Student: The target is crossover junction endodeoxyribonuclease RusA: MILELPYPPSVNTYWRANGKRRFISKEGVLFKTAVQAICFRDKVGSFGDARLSVNIYIHPRSRRIFDLDNCLKAILDALMSAGVYDDDSQIDMLSIARSTPKPGGSAVVTISEYGTKG

The starting nanobody, numbered sequentially, is: QVQLVESGGGLVQAGGSLRLSCAVSGRTDDIIAMGWFRQAPGKEREFVATIFVELGFRLYADSVKGRFTISRDTAKNMVFLQMNSLKIEDTALYYCAVLTGPGTFYTLGLEDNAYWGQGTQVTVSS

This is the structural model for those sequences.
Amino acid sequence: MILELPYPPSVNTYWRANGKRRFISKEGVLFKTAVQAICFRDKVGSFGDARLSVNIYIHPRSRRIFDLDNCLKAILDALMSAGVYDDDSQIDMLSIARSTPKPGGSAVVTISEYGTKG
Amino acid sequence: QVQLVESGGGLVQAGGSLRLSCAVSGRTDDIIAMGWFRQAPGKEREFVATIFVELGFRLYADSVKGRFTISRDTAKNMVFLQMNSLKIEDTALYYCAVLTGPGTFYTLGLEDNAYWGQGTQVTVSS
């Protein structure tokens, strides 16, 4: 399964803190809602509790260097919230790579069951 | 706390074009998404198109992709649906909708933060 997502907010932008509590930011709500809509349109089913392999390519907005893992939590949280899988702990293989810049940026996510031969 | 006024519906021949408009007023500073849905007689309400406002990301149902275009006027809080190459199957009551906070309106109306217009009729004749 392959999904093209809008550019994710960074982990520091996705959540805001209010003392003891974390809450989702406006940028996080926008991203999560867009991911849910993409999954609904494409009729993306649930992997349920299967063991998963997740591969992510990030198309940054510019050539400015950034930490790849800053994008990761927003993507994984939004996919879980969209019902693609039940829990992040299902992911047995995870890769994230920088790709070429695109106007506006994007993230390309490939998800499959982990441990199948082939 | 959000009001939606649709316009632009009507009768059109198959292959023709129509442009729907939706003016959004009230508390508009929290709007995160705007969209169009439709309901034909005896059918469930279905998703047509959504725009995610500050992302500029636009999403279409497969049945309208390539024929319909959603757009917005940011300054005026308006959303539009340009409908080209209309088919008899496009006949429906078309609803404008907005989402003002966490939630989804594309799961058809169970969201606390979703607001709906009263709809505008589009009728496509052969």
């Amino acid at each position: 399964m392959i999904l093209e997502l809008p550019y994710p907010p960074s982990v520091n932008t996705y959540w805001r803190a209010n003392g003891k509590r974390r809450f989702i930011s406006k940028e996080g709500v926008l991203f999560k809602t867009a991911v849910q809509a993409i999954c609904f349109r494409d009729k993306v089913g649930s992997f349920g509790d299967a063991r998963l392999s997740v591969n992510i390519y990030i198309h940054p907005r510019s050539r400015r260097i950034f930490d790849l893992d800053n994008c990761l939590k927003a993507i994984l949280d939004a996919l879980m919230s969209a019902g693609v899988y039940d829990d992040d702990s299902q992911i047995d293989m995870l890769s994230i790579a920088r790709s070429t810049p695109k106007p506006g940026g994007s993230a390309v996510v490939t998800i499959s069951e982990y441990g199948t031969k082939g | 706390q959000v009001q939606l006024v649709e316009s632009g519906g009507g009768l059109v021949q198959a292959g023709g074009s129509l442009r729907l408009s939706c003016a959004v007023s009230g508390r508009t500073d929290d709007i995160i998404a705007m969209g169009w849905f439709r309901q034909a007689p005896g059918k469930e309400r279905e998703f047509v198109a959504t725009i995610f406002v500050e992302l500029g990301f636009r999403l279409y149902a497969d049945s309208v992709k390539g024929r319909f275009t959603i757009s917005r006027d940011t300054a005026k809080n308006m959303v539009f649906l340009q409908m080209n190459s209309l088919k008899i199957e496009d006949t429906a009551l078309y609803y404008c909708a907005v989402l003002t906070g966490p939630g989804t309106f594309y799961t058809l109306g169970l969201e606390d933060n979703a607001y709906w217009g009263q709809g505008t009729q589009v009728t496509v004749s052969s």

Tutor: Every structure here, and every gain, loss or neutral effect, is a computational estimate rather than a measurement.

Student: The first mutant is Thr107→Ser, in the binder's CDR3, where the threonine has no lasting contact with the target. What happens?

Tutor: It ranks about level with the parent sequence, which stays unchanged. Serine makes no lasting contact either, so the missing methyl group probably matters little.

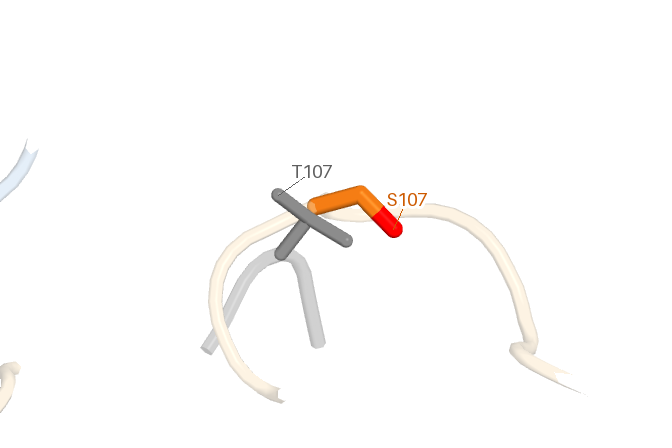
Thr107→Ser, with the old side chain gray and the new one orange; target residues, blue in these close-ups, are too distant to appear here. Each close-up shows one of several predicted models, with close polar atoms joined by dashes; the text follows the consensus of the predictions, so the two can differ.

Student: What about Phe52→Leu in CDR2, with Pro102→Gln and Gly103→Asn in CDR3? Phe52 rests on the target's helical Thr33, Ala34 and Ala37, Pro102 lies against its Val29, and Gly103 grazes its Thr33.

Tutor: This mutant ranks lower and is dropped. It has no reliable predicted placement on the target. Losing the aromatic ring or reshaping CDR3 could be responsible, but the effects cannot be separated.

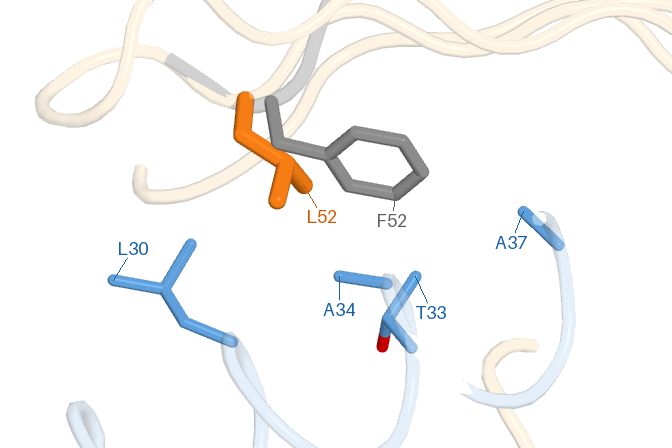
Phe52→Leu beside target Leu30, Thr33, Ala34 and Ala37.

Student: Next come Asp30→Asn in CDR1, and Phe57→Leu and Leu59→Ile in CDR2. Asp30 has no stable contact, Phe57 meets the target's Ile38, and Leu59 covers its Ala37, Ile38 and Arg41.

Tutor: The combination is superior by the score and becomes the parent sequence. Asn30 brushes the target's Lys26, Leu57 reaches Ala34 as well as Ile38, and Ile59 keeps Ala37 and Arg41. In the framework, Phe47 now meets target Phe40, and Asp62 forms a salt bridge with target Lys43. The branched side chains may seat the binder better along the helix, though no single mutation can be credited.

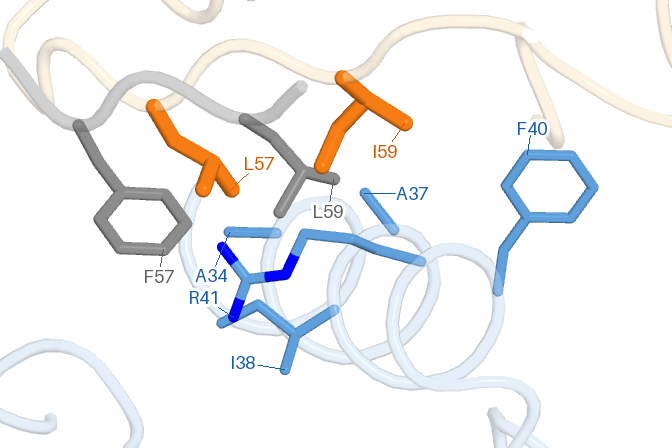
Leu59→Ile and Phe57→Leu with target Ala34, Ala37, Ile38, Phe40 and Arg41.

Student: And Ile59→Ala, shortening the side chain that lies on the target's Ala37 and Arg41?

Tutor: That is computed to be strongly unfavorable, so Ile59 stays. The binder's position becomes uncertain. Alanine is probably too short to cover the surface that leucine and isoleucine both reach.

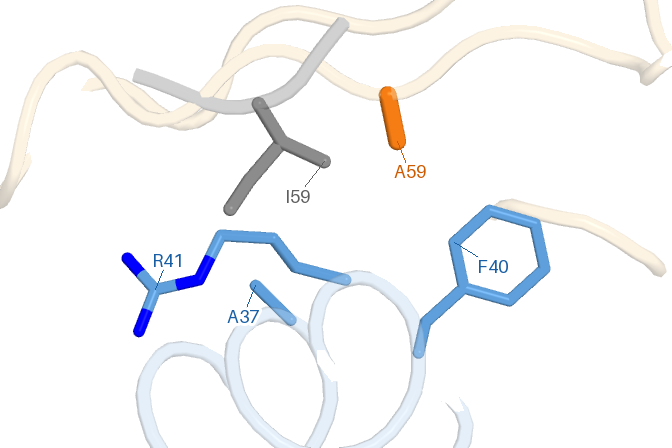
Ile59→Ala near target Ala37, Phe40 and Arg41.

Student: Val53, in CDR2, makes no consistent contact with the target. How does Val53→Met fare?

Tutor: The effect is computed to be about neutral, and valine is kept. The longer methionine finds no steady partner either. The binder's Ile59 loses touch with target Ala37, apparently at little cost.

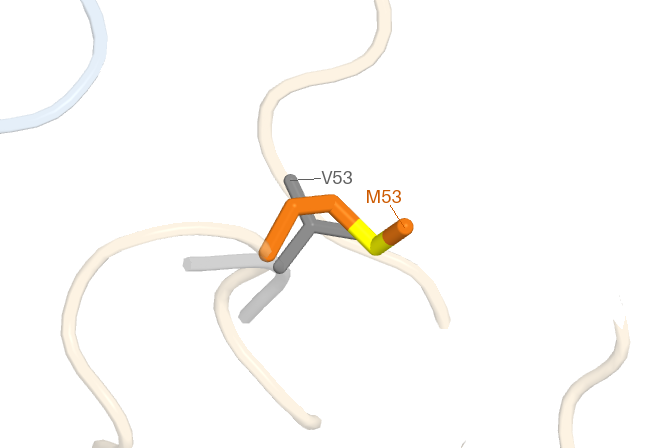
Val53→Met, with no target residue near enough to draw.

Student: What does Leu57→Asn do? The leucine sits against the target's Ala34 and Ile38.

Tutor: The mutant ranks far lower, with no dependable model of the complex, and Leu57 remains. Asparagine is similar in size but polar. Since phenylalanine and leucine both fit here, the likely problem is an amide pressed against nonpolar side chains that offer no hydrogen bonds.

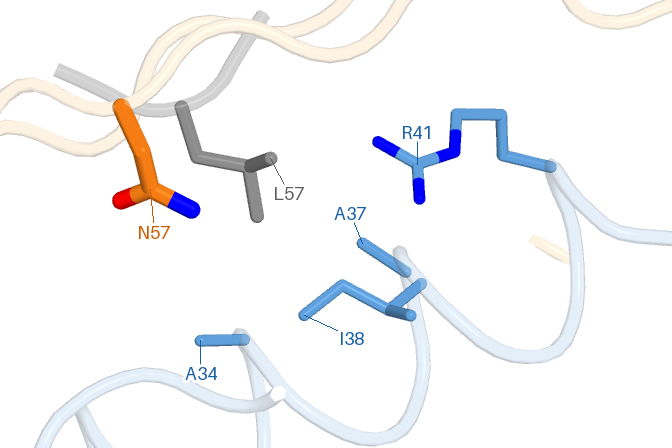
Leu57→Asn with target Ala34, Ala37, Ile38 and Arg41.

Student: Now take Asn30→Asp, Leu99→Arg and Thr107→Leu. Asn30 skims the target's Lys26, Leu99 in CDR3 skims its Thr33, and Thr107 has no regular partner.

Tutor: Together they are inferior by the score and are set aside. Asp30 still grazes Lys26, while Arg99 and Leu107 hold no steady contact. Such small contact changes do not explain the decline or point to one mutation.

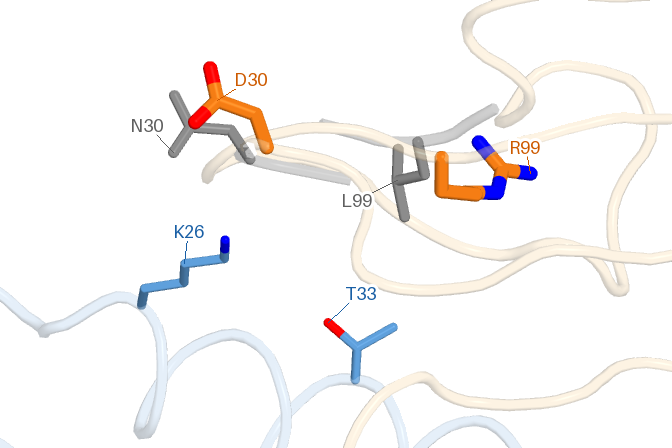
Asn30→Asp and Leu99→Arg with target Lys26 and Thr33.

Student: Leu55, in CDR2, touches Pro6 in a target loop and Leu30 on the helix. What about Leu55→Phe?

Tutor: It ranks higher, and Phe55 joins the parent sequence. The ring keeps both contacts and extends to target Ala34, while the binder's Val53 now meets target Leu30. A salt bridge between binder Glu54 and target Lys26 disappears, so the broader nonpolar coverage seems to outweigh that loss.

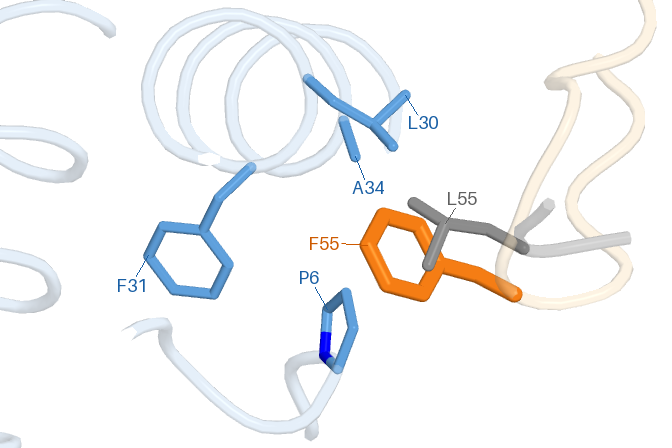
Leu55→Phe among target Pro6, Leu30, Phe31 and Ala34.

Student: Suppose we combine Asp29→Glu and Ile32→Pro in CDR1 with Phe52→Tyr. Asp29 has a backbone hydrogen bond with the target's Lys26, Ile32 lies on its Leu30 and Thr33, and Phe52 on its Thr33, Ala34 and Ala37.

Tutor: By the score this mutant is far inferior, and it is discarded. No clear binding arrangement is predicted. Proline might distort CDR1, but any of these mutations could contribute.

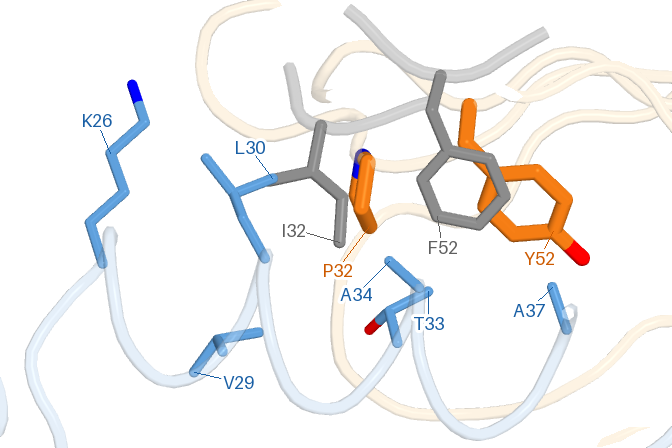
Phe52→Tyr and Ile32→Pro with target Lys26, Val29, Leu30, Thr33, Ala34 and Ala37.

Student: How about Phe52→Arg alone, replacing the ring over the target's Thr33, Ala34 and Ala37?

Tutor: It ranks much lower, so Phe52 stays. The prediction no longer settles on a placement. Burying a charge against this small, largely nonpolar patch is probably costly, and a flexible chain is a poor substitute for a flat ring.

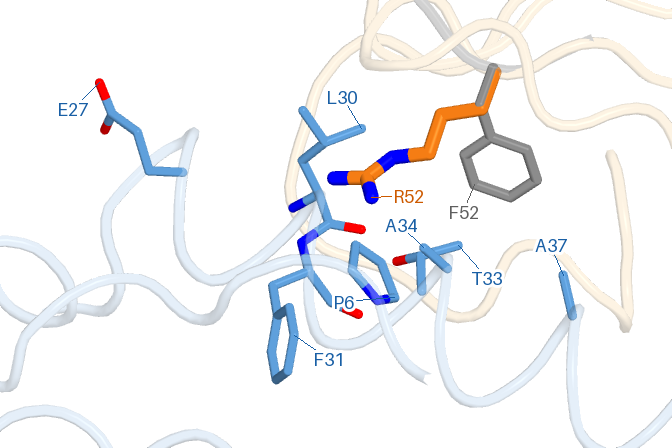
Phe52→Arg, laid onto the parent's pose, with target Pro6, Glu27, Leu30, Phe31, Thr33, Ala34 and Ala37.

Student: And Phe52→Tyr by itself, which keeps a ring on that same patch?

Tutor: The mutation is computed to be unfavorable and is not kept. Tyr52 retains the target's Thr33 and Ala37 but loses Ala34, and binder Val53 leaves target Leu30. The added hydroxyl may shift the ring out of a snug fit. The decline is smaller than when Asp29→Glu and Ile32→Pro accompany it, suggesting that one or both add harm.

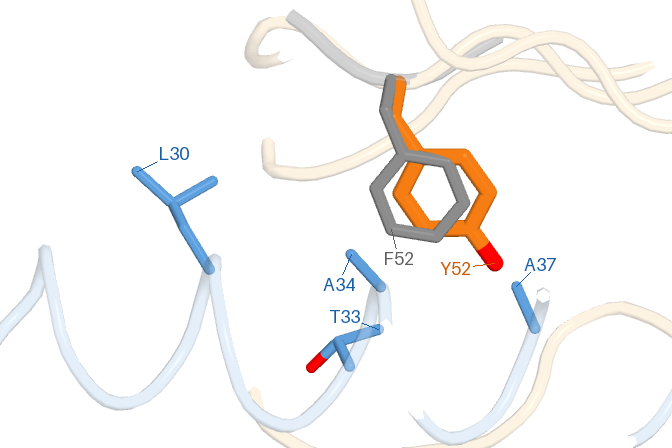
Phe52→Tyr against target Leu30, Thr33, Ala34 and Ala37.

Student: Another mutant has Asn30→Tyr, Glu54→Phe and Leu99→Ser. Glu54, in CDR2, leans on the target's Leu30, while Asn30 and Leu99 only brush its Lys26 and Thr33, respectively.

Tutor: This set is computed to be highly unfavorable, and the parent sequence stands. With no trustworthy complex to inspect, the cause is unclear. The new rings might crowd the interface, or serine might leave CDR3 less well supported.

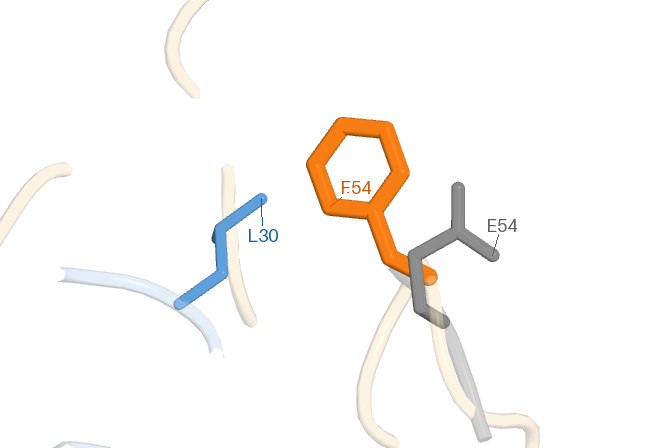
Glu54→Phe next to target Leu30.

Student: What if Phe52→Trp puts a larger ring on the target's Thr33, Ala34 and Ala37?

Tutor: Tryptophan is inferior by the score, so phenylalanine remains. Trp52 keeps those contacts and adds a hydrogen bond to Thr33, but the binder's Ile32 loses its own contact with that residue. Extra bulk may displace a neighbor. Taken with tyrosine and arginine, this suggests a site suited to a plain phenyl ring.

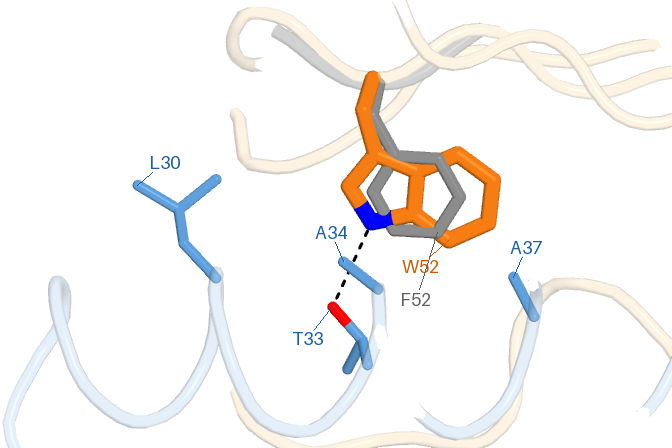
Phe52→Trp with target Leu30, Thr33, Ala34 and Ala37.

Student: Consider Glu54→Arg, Phe55→Met and Gly103→Leu. Glu54 contacts the target's Leu30, Phe55 spans its Pro6, Leu30 and Ala34, and Gly103 lightly touches its Thr33 and Gln36.

Tutor: The mutant ranks far below the parent sequence and is dropped. Its placement is unresolved. Arginine near target Lys26 could be repelled, and methionine gives up the ring's broad face, but neither explanation is tested alone.

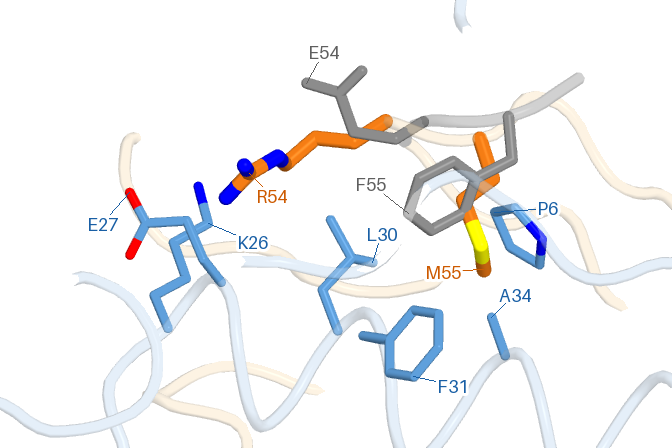
Phe55→Met and Glu54→Arg, laid onto the parent's pose, with target Pro6, Lys26, Glu27, Leu30, Phe31 and Ala34.

Student: What comes of Gly103→Val, at that glancing contact with the target's Thr33 and Gln36?

Tutor: It is roughly equivalent by the score, and Gly103 stays. Valine touches the same residues just as lightly, but CDR3 rearranges. The binder's Phe105 gains a backbone hydrogen bond with target Gln36 and contacts with Ala37 and Phe40, while its Tyr106 loses a hydrogen bond to Gln36 and contact with Ala37. The gains and losses may cancel.

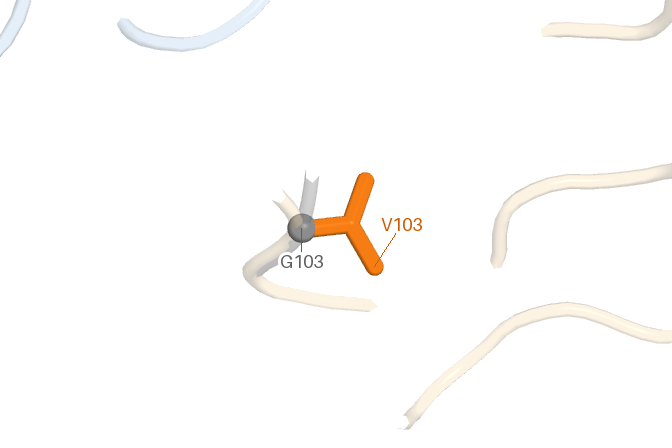
Gly103→Val, with no target residue within drawing range.

Student: Tyr106, in CDR3, hydrogen-bonds to the backbone of the target's Gln36 and lies against Gln36, Ala37 and Phe40. How does Tyr106→Pro do?

Tutor: It is computed to be favorable and enters the parent sequence. Pro106 keeps only Phe40, but the binder's Phe105 moves onto the target's Ala37 and Phe40 and makes a backbone hydrogen bond with Gln36. Proline restricts the backbone and may hold the loop in a shape that presents this neighboring ring well.

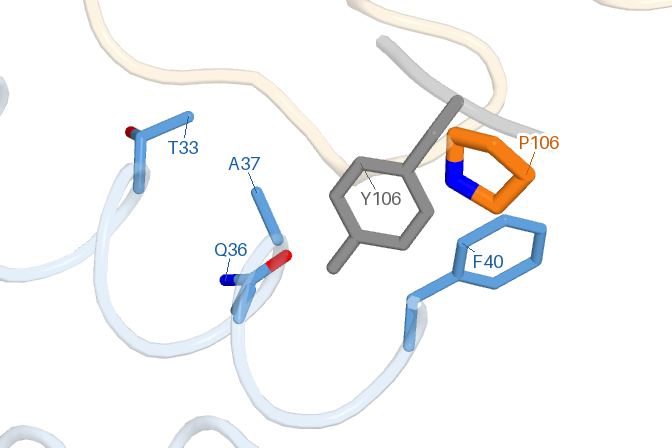
Tyr106→Pro with target Thr33, Gln36, Ala37 and Phe40.

Student: With Pro106 in place, Gly103 still grazes the target's Thr33 and Gln36. What does Gly103→Val do now?

Tutor: It again ranks about the same, and glycine is retained. Val103 makes a backbone hydrogen bond with Gln36, yet brings no clear benefit. This position seems to tolerate a small side chain without needing one.

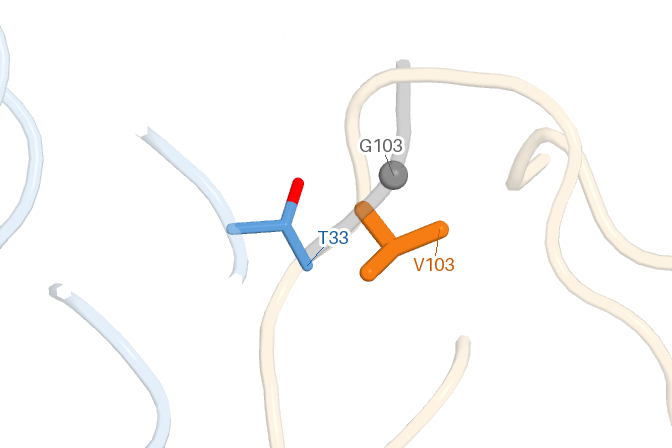
Gly103→Val near target Thr33.

Student: And Phe52→Trp, Phe55→Met and Leu99→Tyr together? Phe52 covers the target's Thr33, Ala34 and Ala37, Phe55 covers its Pro6, Leu30 and Ala34, and Leu99 skims its Thr33.

Tutor: They rank far lower and are not adopted. No convincing complex emerges. Tryptophan alone is unfavorable in an earlier parent sequence, and altering the nearby Phe55 may compound that, though Tyr99 could also contribute.

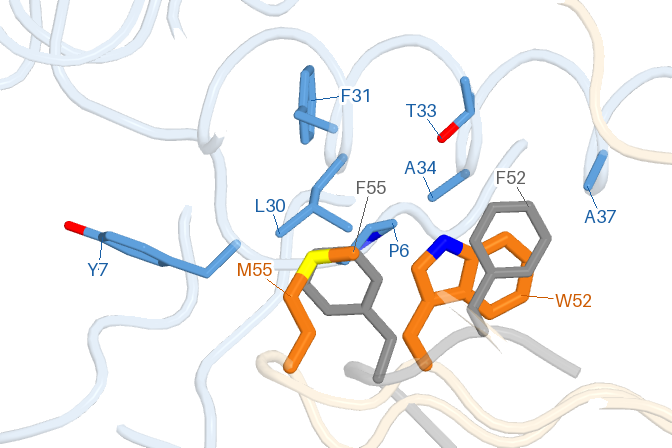
Phe52→Trp and Phe55→Met with target Pro6, Tyr7, Leu30, Phe31, Thr33, Ala34 and Ala37.

Student: Which design is best overall?

Tutor: The one carrying Asp30→Asn, Leu55→Phe, Phe57→Leu, Leu59→Ile and Tyr106→Pro. It ranks far higher than the start, and its interface is predicted with confidence.

Its sequence is: QVQLVESGGGLVQAGGSLRLSCAVSGRTDNIIAMGWFRQAPGKEREFVATIFVEFGLRIYADSVKGRFTISRDTAKNMVFLQMNSLKIEDTALYYCAVLTGPGTFPTLGLEDNAYWGQGTQVTVSS

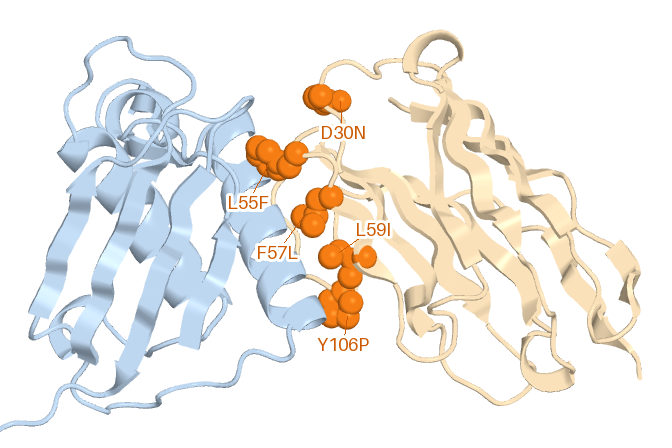
The whole final complex, with the target pale blue, the binder pale orange and side chains that differ from the start as orange spheres.

Student: So what does this target want from a binder?

Tutor: The predictions favor nonpolar side chains fitted along the target's helical surface from Lys26 to Arg41, with CDR2 at the center. Binder position 52 does best with phenylalanine over Thr33, Ala34 and Ala37, and position 55 with phenylalanine spanning Pro6, Leu30 and Ala34. Position 57 suits a hydrophobic residue such as leucine against Ala34 and Ile38. Position 59 calls for the reach of isoleucine or leucine toward Ala37 and Arg41.

In CDR3, they favor Pro106 beside Phe105, which join framework Phe47 around the target's Phe40. The modelled interface also has binder Ile32 and Pro102 on target Val29, a backbone hydrogen bond from binder Asp29 to target Lys26, and a salt bridge from binder Asp62 to target Lys43, though none is tested in isolation.

Modest substitutions at binder positions 53, 103 and 107 make little predicted difference. The predictions argue against a charge, a hydroxyl or a larger ring at 52, a polar amide at 57 and a short side chain at 59. Here, a close nonpolar fit appears to count for more than an extra hydrogen bond.